# Antibody contacts with an Aquimarina helix-turn-helix protein

The target was the helix-turn-helix type 11 domain-containing protein from Aquimarina.

Target sequence: MDCMIKHIKIIERMDQLIRLQATGAPEKFAKRLEISRTKLYRMIKLMRAFNAPIEYDIAIQSYVYTEAVGFSFGFYIRR

Starting antibody Fv, numbered sequentially along each chain: VH: QVELVQSGAEVKKPGESLKISCKGSGYTFTKYFLGWVRQAPGKGLEWMGIIDPEYNIARYSPSFQGQVTISADKSISTAYLQWSSLKASDTAMYYCARGLRYRSDSVFAYWGQGTLVTVSS VL: DIALTQPASVSGSPGQSITISCTGTSSNIGAGDSVSWYQQHPGKAPKLMIYEVSKRPSGVSNRFSGSKSGNTASLTISGLQAEDEADYYCSSPEKGKVLVVFGGGTKLTVL

The two are predicted to dock like this:
């Protein structure tokens, strides 16, 4: 339960940075997320298992989405 | 309710600097991207760029790269658009806009009232 | 850099249906389902009318509908009313870039 929430929060931060093409190289990305490189690679694998079209772009040194995608989790308060 | 309140109209001369603001309220400021859109008098909408206020990371349209600076101060829920040296061609209405959804980068559902910038000699 | 192509103006009579086109390329309109439409009355900020090609935000009349075929998106307004007189803009992200492009705008005149 707590592990799932932690993973979702990490994915939200990853999505935020990938969407703006602003992750940096894997070392910098992991550091910004406050996780290990090993955990970063596991999280990327997890996102790809959910059909996130992630690639690493060497020229700009960032993970990018290769197709237009959205990510959303949680309940919306309707007011 | 979501609200974006922009700073007031500006009348400037060429060569002067300017920083205009957009204050967000009614939502968690750092969870949404903010865009800036220009509209010259009698002309259409132009996307200038977008900012992630959590990390203060901005991305720009090629037409505006190097021409303006987009920034944010998340401690006061405020984004900025700034010029170091205004030109007459910078005369326009400037809108800030927030995405429809959490981290939306291309669908602008909430708009500020606009800031009219007039640059004339 | 690339603007989406819209007709400069369209007109219709009250009660009629009109369609505004928005033509781009395979790298924007044709690349995905992220087309949006905005209405702008004189002196006002734009208002989101359609997103993701055909979805309406809460509070937008079902007289407004959107569709897309290939590299061309369309906004259709049925049961045209005087208050629909405004400028209309389409927009789309550019594939592979952090970039949104707008159309040049269409002035809708009601009779």
């Amino acid at each position: 339960m707590d592990c799932m929430i932690k993973h979702i929060k990490i994915i939200e931060r990853m999505d935020q940075l990938i969407r703006l093409q602003a992750t940096g190289a894997p070392e910098k990305f992991a550091k910004r997320l406050e996780i290990s490189r090993t955990k970063l690679y596991r999280m990327i694998k997890l996102m790809r298992a959910f059909n996130a079209p992630i690639e690493y772009d060497i020229a700009i040194q960032s993970y990018v989405y290769t197709e237009a995608v959205g990510f959303s989790f949680g309940f919306y308060i309707r007011r | 309710q979501v609200e974006l309140v922009q700073s007031g109209a500006e009348v400037k001369k060429p060569g002067e600097s300017l920083k205009i603001s957009c204050k967000g309220s009614g939502y968690t400021f750092t969870k949404y991207f903010l865009g800036w859109v220009r509209q010259a008098p009698g002309k259409g909408l132009e996307w200038m760029g977008i900012i992630d206020p959590e990390y203060n990371i901005a991305r720009y349209s090629p037409s505006f790269q190097g021409q303006v600076t987009i920034s944010a101060d998340k401690s006061i829920s405020t984004a900025y658009l700034q010029w170091s040296s205004l030109k007459a061609s910078d005369t326009a209405m400037y809108y800030c806009a927030r995405g429809l959804r959490y981290r939306s980068d291309s669908v602008f559902a909430y708009w500020g009232q606009g800031t009219l910038v007039t640059v004339s000699s | 850099d690339i603007a989406l192509t819209q007709p400069a103006s369209v007109s219709g009579s009250p009660g009629q249906s009109i369609t505004i086109s928005c033509t781009g390329t395979s790298s924007n309109i044709g690349a995905g389902d992220s087309v949006s439409w905005y209405q702008q009355h004189p002196g006002k900020a734009p208002k989101l009318m359609i997103y993701e090609v055909s979805k309406r935000p809460s509070g937008v009349s079902n007289r407004f509908s959107g569709s897309k075929s290939g590299n061309t998106a369309s906004l259709t307004i049925s049961g045209l009313q005087a208050e629909d007189e405004a400028d209309y803009y389409c927009s789309s992200p550019e594939k592979g870039k952090v970039l949104v492009v707008f159309g040049g705008g269409t002035k809708l005149t009601v009779l």

All structures and outcomes here were predicted by a model, and none was measured in an experiment.

## Heavy CDR2 and CDR3

The first candidate combined heavy E54D and I57V, and it scored above the starting design. Heavy E54 had only grazed target R13 and Q16, whereas the shorter aspartate formed a hydrogen bond to Q16. The valine gave up most of the isoleucine's packing against target A22. The new bond may explain the gain, but the mutations were not separated, and both were carried forward.

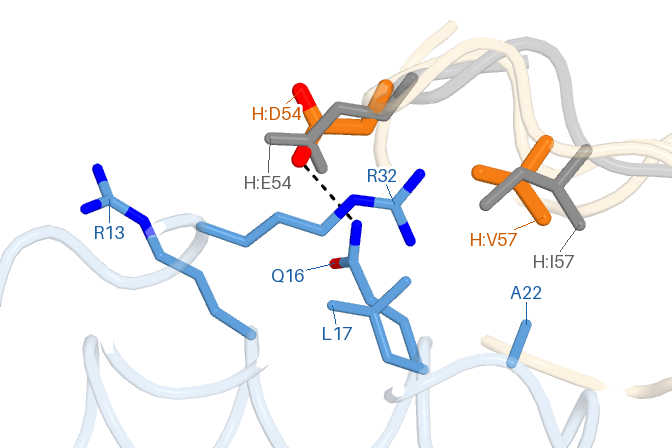
Heavy E54D and I57V near target R13, Q16, L17, A22 and R32, with old side chains in gray, new ones in orange and target residues in blue. Throughout, dashed lines are the polar contacts of just the one model drawn; a bond that most other predictions lack is treated as absent in the text.

Heavy V57E with R103D scored far below the best design so far. Heavy V57 had rested lightly beside target L17, L20, A22 and R32, while heavy R103 had hydrogen-bonded to target Q16. No reliable binding pose emerged. A charge beside that mostly nonpolar patch could be costly, though this pair alone could not assign blame.

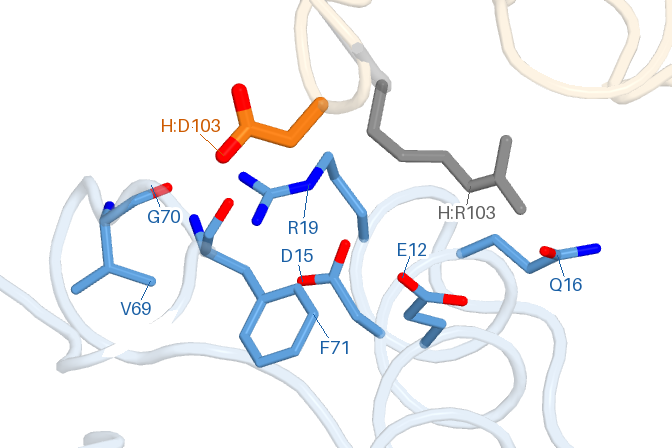
Heavy R103D, laid onto the earlier design's pose, near target E12, D15, Q16, R19 and F71.

Heavy Y55F scored above the best design so far and was kept. The tyrosine had packed against target Q16 and L17, while the phenylalanine lay against R13, L17 and R32. Losing the hydroxyl probably suited a surface of leucine and arginine carbon chains. Heavy D54 also gained a salt bridge to target R13, and heavy R103 gained contact with target D15, although heavy K74 now sat near the like charge of target R13.

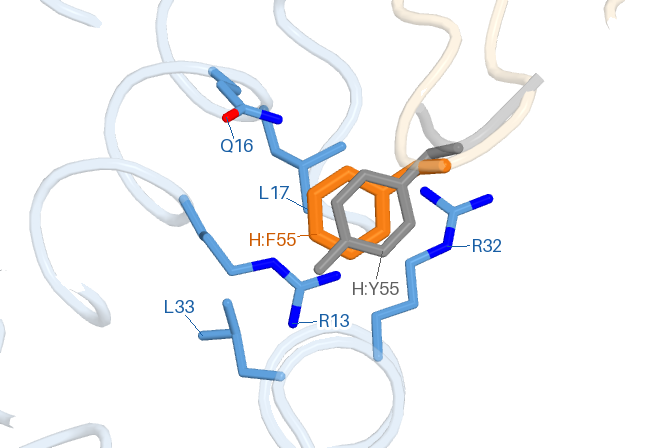
Heavy Y55F among target R13, Q16, L17, R32 and L33.

Pairing heavy F55A with D105G gave a candidate that scored far below the best design so far. Alanine removed the ring that had covered target R13, L17 and R32, and glycine removed a side chain that had touched target R19. The complex could not be modelled with confidence, so lost packing at either site was only a plausible cause.

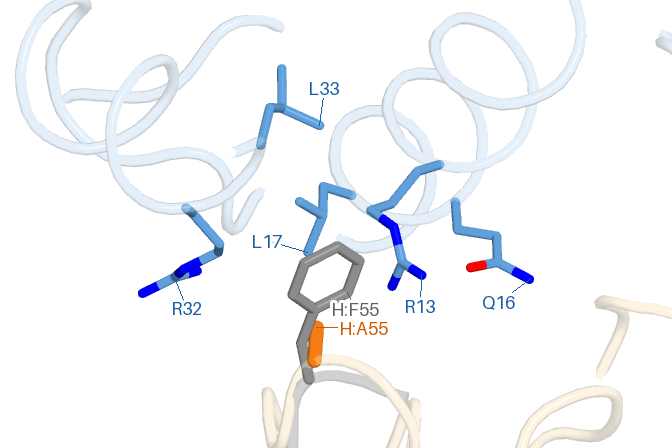
Heavy F55A beside target R13, Q16, L17, R32 and L33.

Heavy D54F scored about level with the best design so far. The aspartate's salt bridge to target R13 and hydrogen bond to Q16 gave way to a ring resting against R13, and heavy K74 no longer lay near that arginine. These changes may have offset one another. The aspartate stayed.

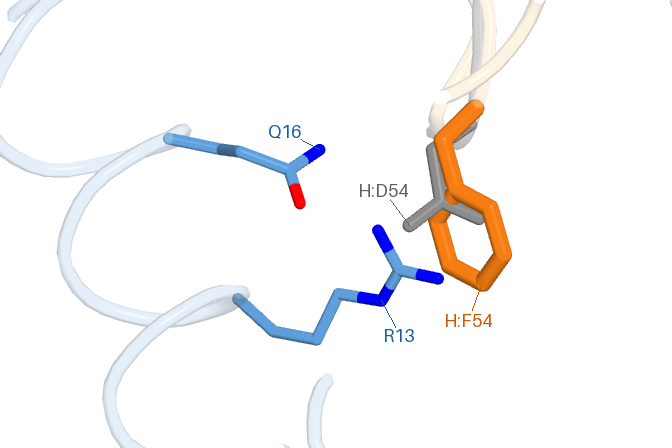
Heavy D54F next to target R13 and Q16.

## Heavy R59 and light G96

Heavy R59K with light G96Y scored below the best design so far. The arginine had hydrogen-bonded to the backbone of target L20 and Q21 and packed against L20. Lysine, which lacks that broad, forked tip, kept the Q21 bond alone and leaned on target A22. Meanwhile, light Y96 lost the backbone hydrogen bond that glycine had made to target Q21. Either loss could have mattered.

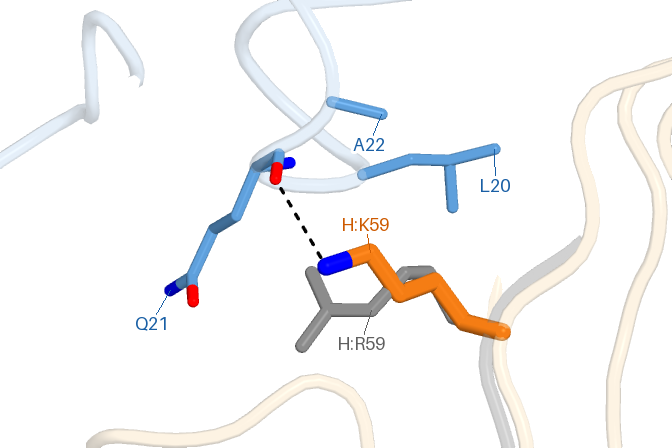
Heavy R59K alongside target L20, Q21 and A22.

The candidate carrying heavy R59A and light G96S scored far below the best design so far. Serine preserved the backbone bond to target Q21, but alanine made none of the arginine's bonds and only brushed target L20. Heavy R103 also traded its backbone partner on the target, from F71 to E12. The missing arginine seemed the likelier cause, although it was not tested alone.

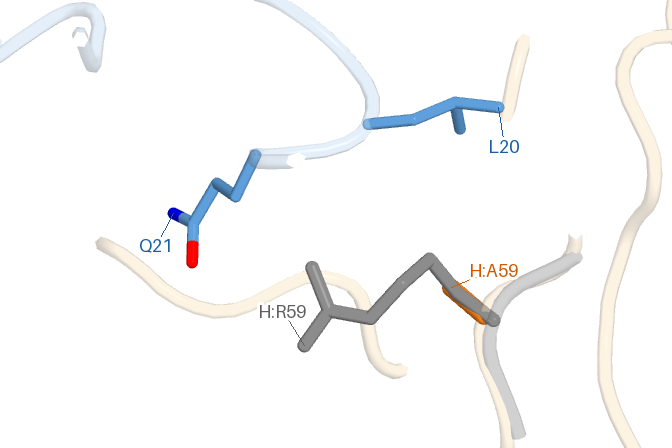
Heavy R59A beside target L20 and Q21.

Heavy R59G, again with light G96S, also scored far below the best design so far. Glycine had no side chain to reach the backbone of target L20 and Q21, and no dependable pose was found. The result fitted a need for arginine, with the serine's share still unknown, and heavy R59 and light G96 remained.

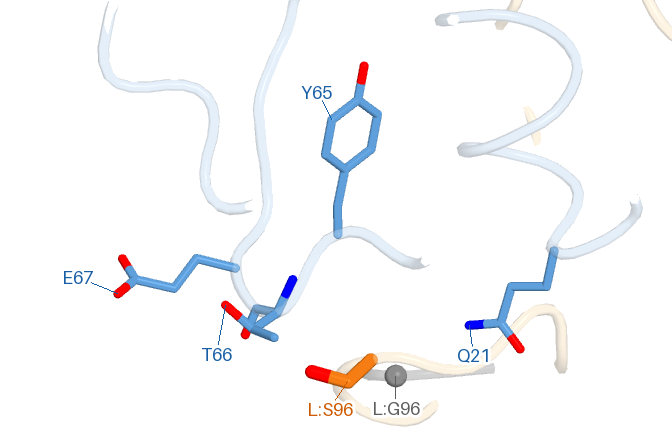
Light G96S near target Q21, Y65, T66 and E67.

## Around target Q16, R19 and L20

Heavy D52S with R103D scored above the best design so far, and both mutations were carried forward. Serine kept the hydrogen bond and packing with target Q16 without carrying a charge. Heavy R103 had lain along target E12, D15 and Q16, forming a salt bridge with D15. The aspartate instead packed against the oppositely charged target R19 and kept the bond to the F71 backbone.

Nearby, the heavy T30 backbone gained a bond to target Q16 as heavy D54 lost one, heavy V57 settled against target L17, and heavy D105 left target R19. Neither mutation could be credited alone. Still, R103D was acceptable here, which suggested that its earlier result owed more to heavy V57E or to different surroundings.

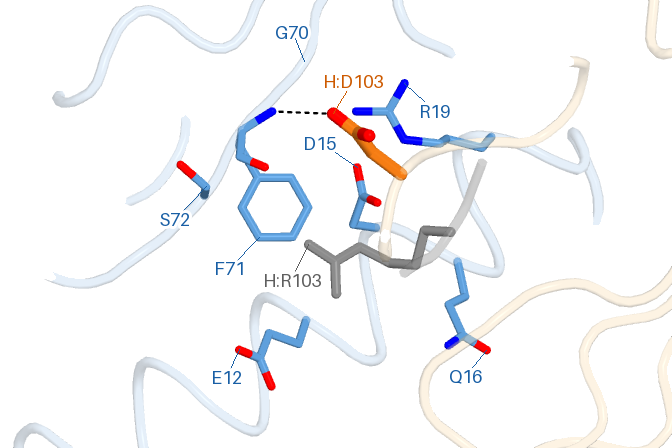
Heavy R103D among target E12, D15, Q16, R19, G70 and F71.

Heavy I50K scored below the best design so far. Isoleucine had only skimmed target L20, and the longer lysine packed against it. Heavy V57 shifted from target L17 to L20, and heavy S52 lost its packing with target Q16. Placing a charge against a leucine probably cost more than the added contact repaid.

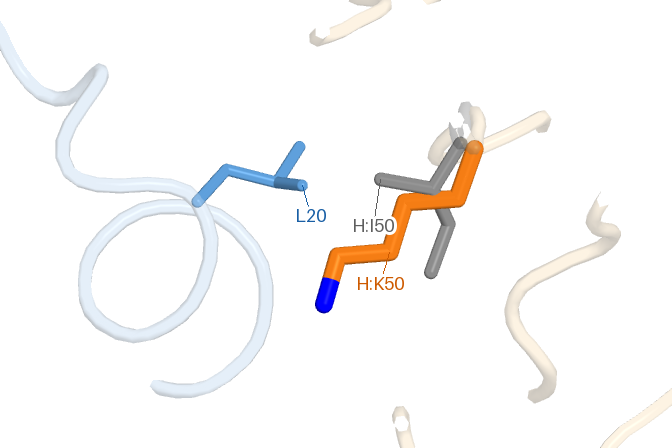
Heavy I50K next to target L20.

With heavy F33P, the candidate scored below the best design so far. Phenylalanine had spanned target Q16, R19 and L20 on one face of a helix, whereas proline made no lasting contact. Losing that broad cover was the likely cause, though proline may also have strained the loop.

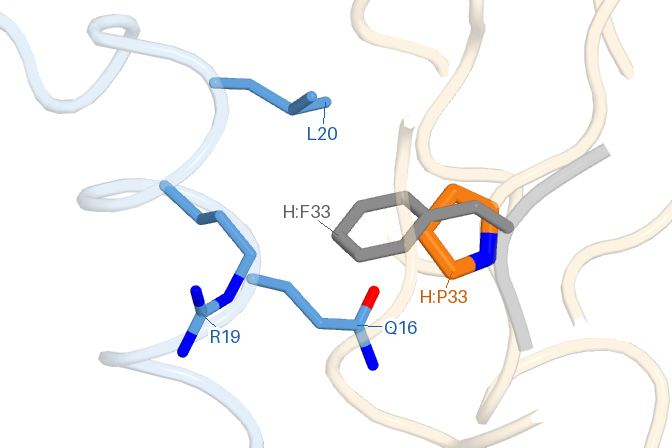
Heavy F33P facing target Q16, R19 and L20.

## Heavy CDR1 and position 103

Heavy D103E scored about the same as the best design so far and was not kept. Glutamate still packed against target R19 but lost the bond to the F71 backbone, while the heavy K31 backbone gained one to target Q16. Either acid appeared to fit.

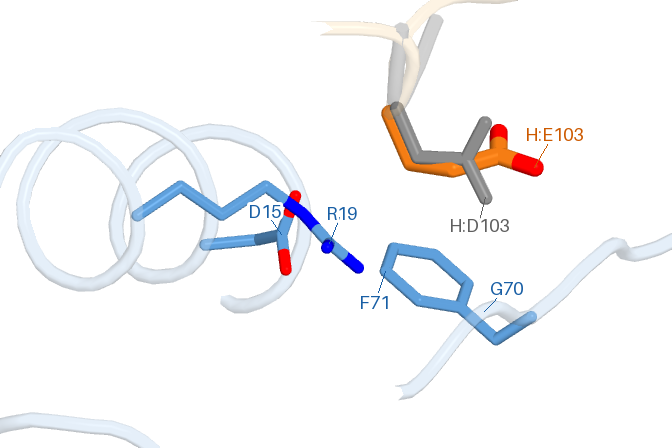
Heavy D103E near target D15, R19, G70 and F71.

Together, heavy K31N and D103F scored below the best design so far. Asparagine lost the lysine's salt bridge to target E12 and found no steady replacement. Phenylalanine lay against target E12 and Q16 instead of R19 and F71, and heavy T30 lost its backbone bond to target Q16. Fewer polar pairings may explain the drop, but neither mutation was isolated.

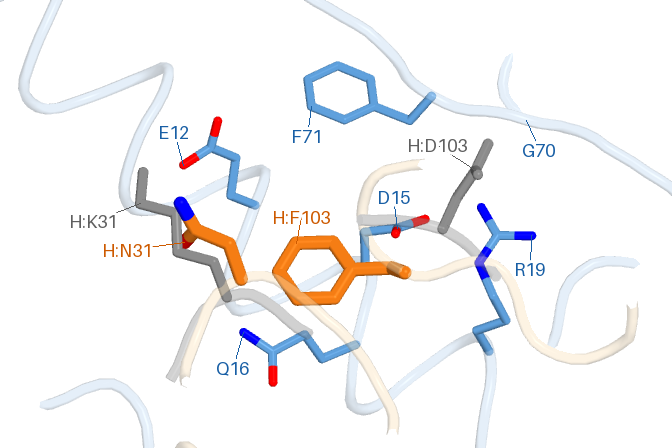
Heavy K31N and D103F with target E12, D15, Q16, R19 and F71.

Heavy F33Y scored roughly even with the best design so far, so phenylalanine stayed. Tyrosine kept the packing across target Q16, R19 and L20 and added a hydrogen bond to the Q16 backbone. That bond brought no clear benefit, perhaps because the hydroxyl had to give up water to form it.

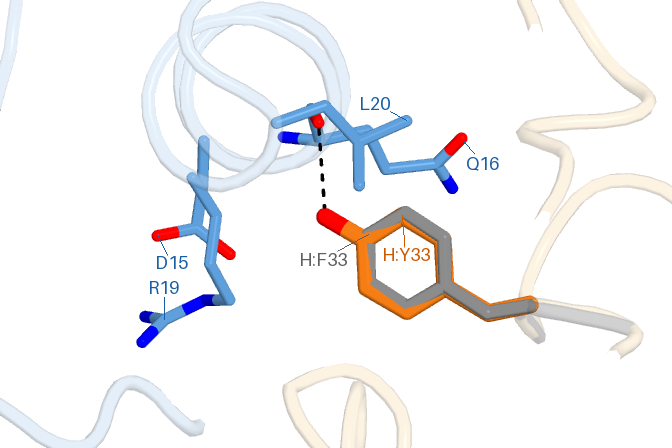
Heavy F33Y beside target D15, Q16, R19 and L20.

Heavy F33Y combined with D103G also scored on a par with the best design so far and was not adopted. Tyrosine behaved as before, while glycine lost the bond to target F71 and only grazed D15 and R19. Neighbours may have compensated: heavy Y102 bonded to the target E12 backbone and packed against F71, and heavy D105 touched target R19. Comparison with F33Y alone suggested that the side chain at heavy 103 was dispensable here.

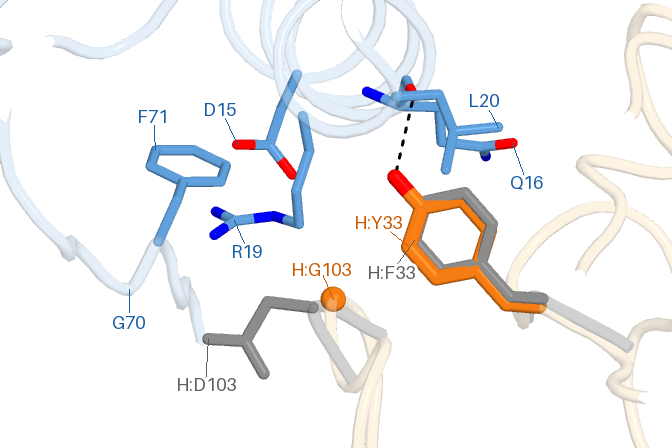
Heavy F33Y and D103G near target D15, Q16, R19, L20 and F71.

## The whole interface

The best design overall carried heavy D52S, E54D, Y55F, I57V and R103D. It scored far above the start, and its interface was predicted with confidence.

Final sequence: VH: QVELVQSGAEVKKPGESLKISCKGSGYTFTKYFLGWVRQAPGKGLEWMGIISPDFNVARYSPSFQGQVTISADKSISTAYLQWSSLKASDTAMYYCARGLRYDSDSVFAYWGQGTLVTVSS VL: DIALTQPASVSGSPGQSITISCTGTSSNIGAGDSVSWYQQHPGKAPKLMIYEVSKRPSGVSNRFSGSKSGNTASLTISGLQAEDEADYYCSSPEKGKVLVVFGGGTKLTVL

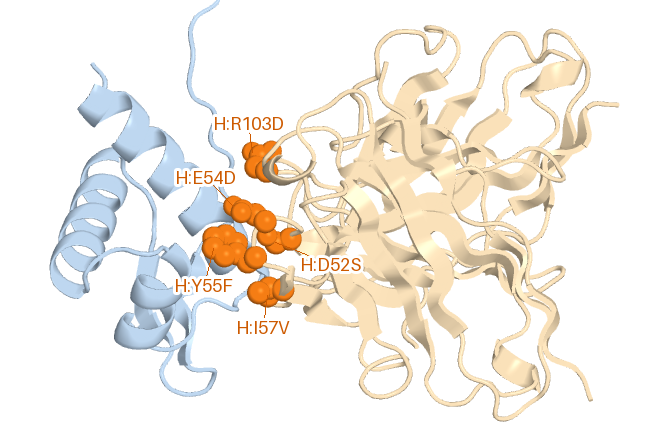
The whole final complex, with the target in pale blue, the binder in pale orange and side chains that differ from the start as orange spheres.

The predictions favored aromatic rings against the target's helices. Phenylalanine or tyrosine at heavy 33 covered target Q16, R19 and L20, while heavy 55 preferred phenylalanine against target R13, L17, R32 and L33. Beside these rings, the favored design kept heavy I50, heavy V57 and light V98 nonpolar around target L17 and L20.

Among polar contacts, the predictions favored heavy R59 reaching the backbone of target L20 and Q21, together with light G96 bonding to Q21. Heavy S52 supplied a small hydrogen-bonding partner for target Q16, and heavy K31 a positive charge for target E12, though none of these four positions was varied alone. Heavy 54 accepted aspartate or phenylalanine against target R13, and heavy 103 accepted either acid or, alongside heavy Y33, glycine.

The predictions argued against lysine at heavy 50 and proline at heavy 33. With less certainty, because the mutations came in pairs, they also disfavored a charge at heavy 57, losing the ring at heavy 55, replacing heavy R59, and adding a bulky ring at light 96 or heavy 103.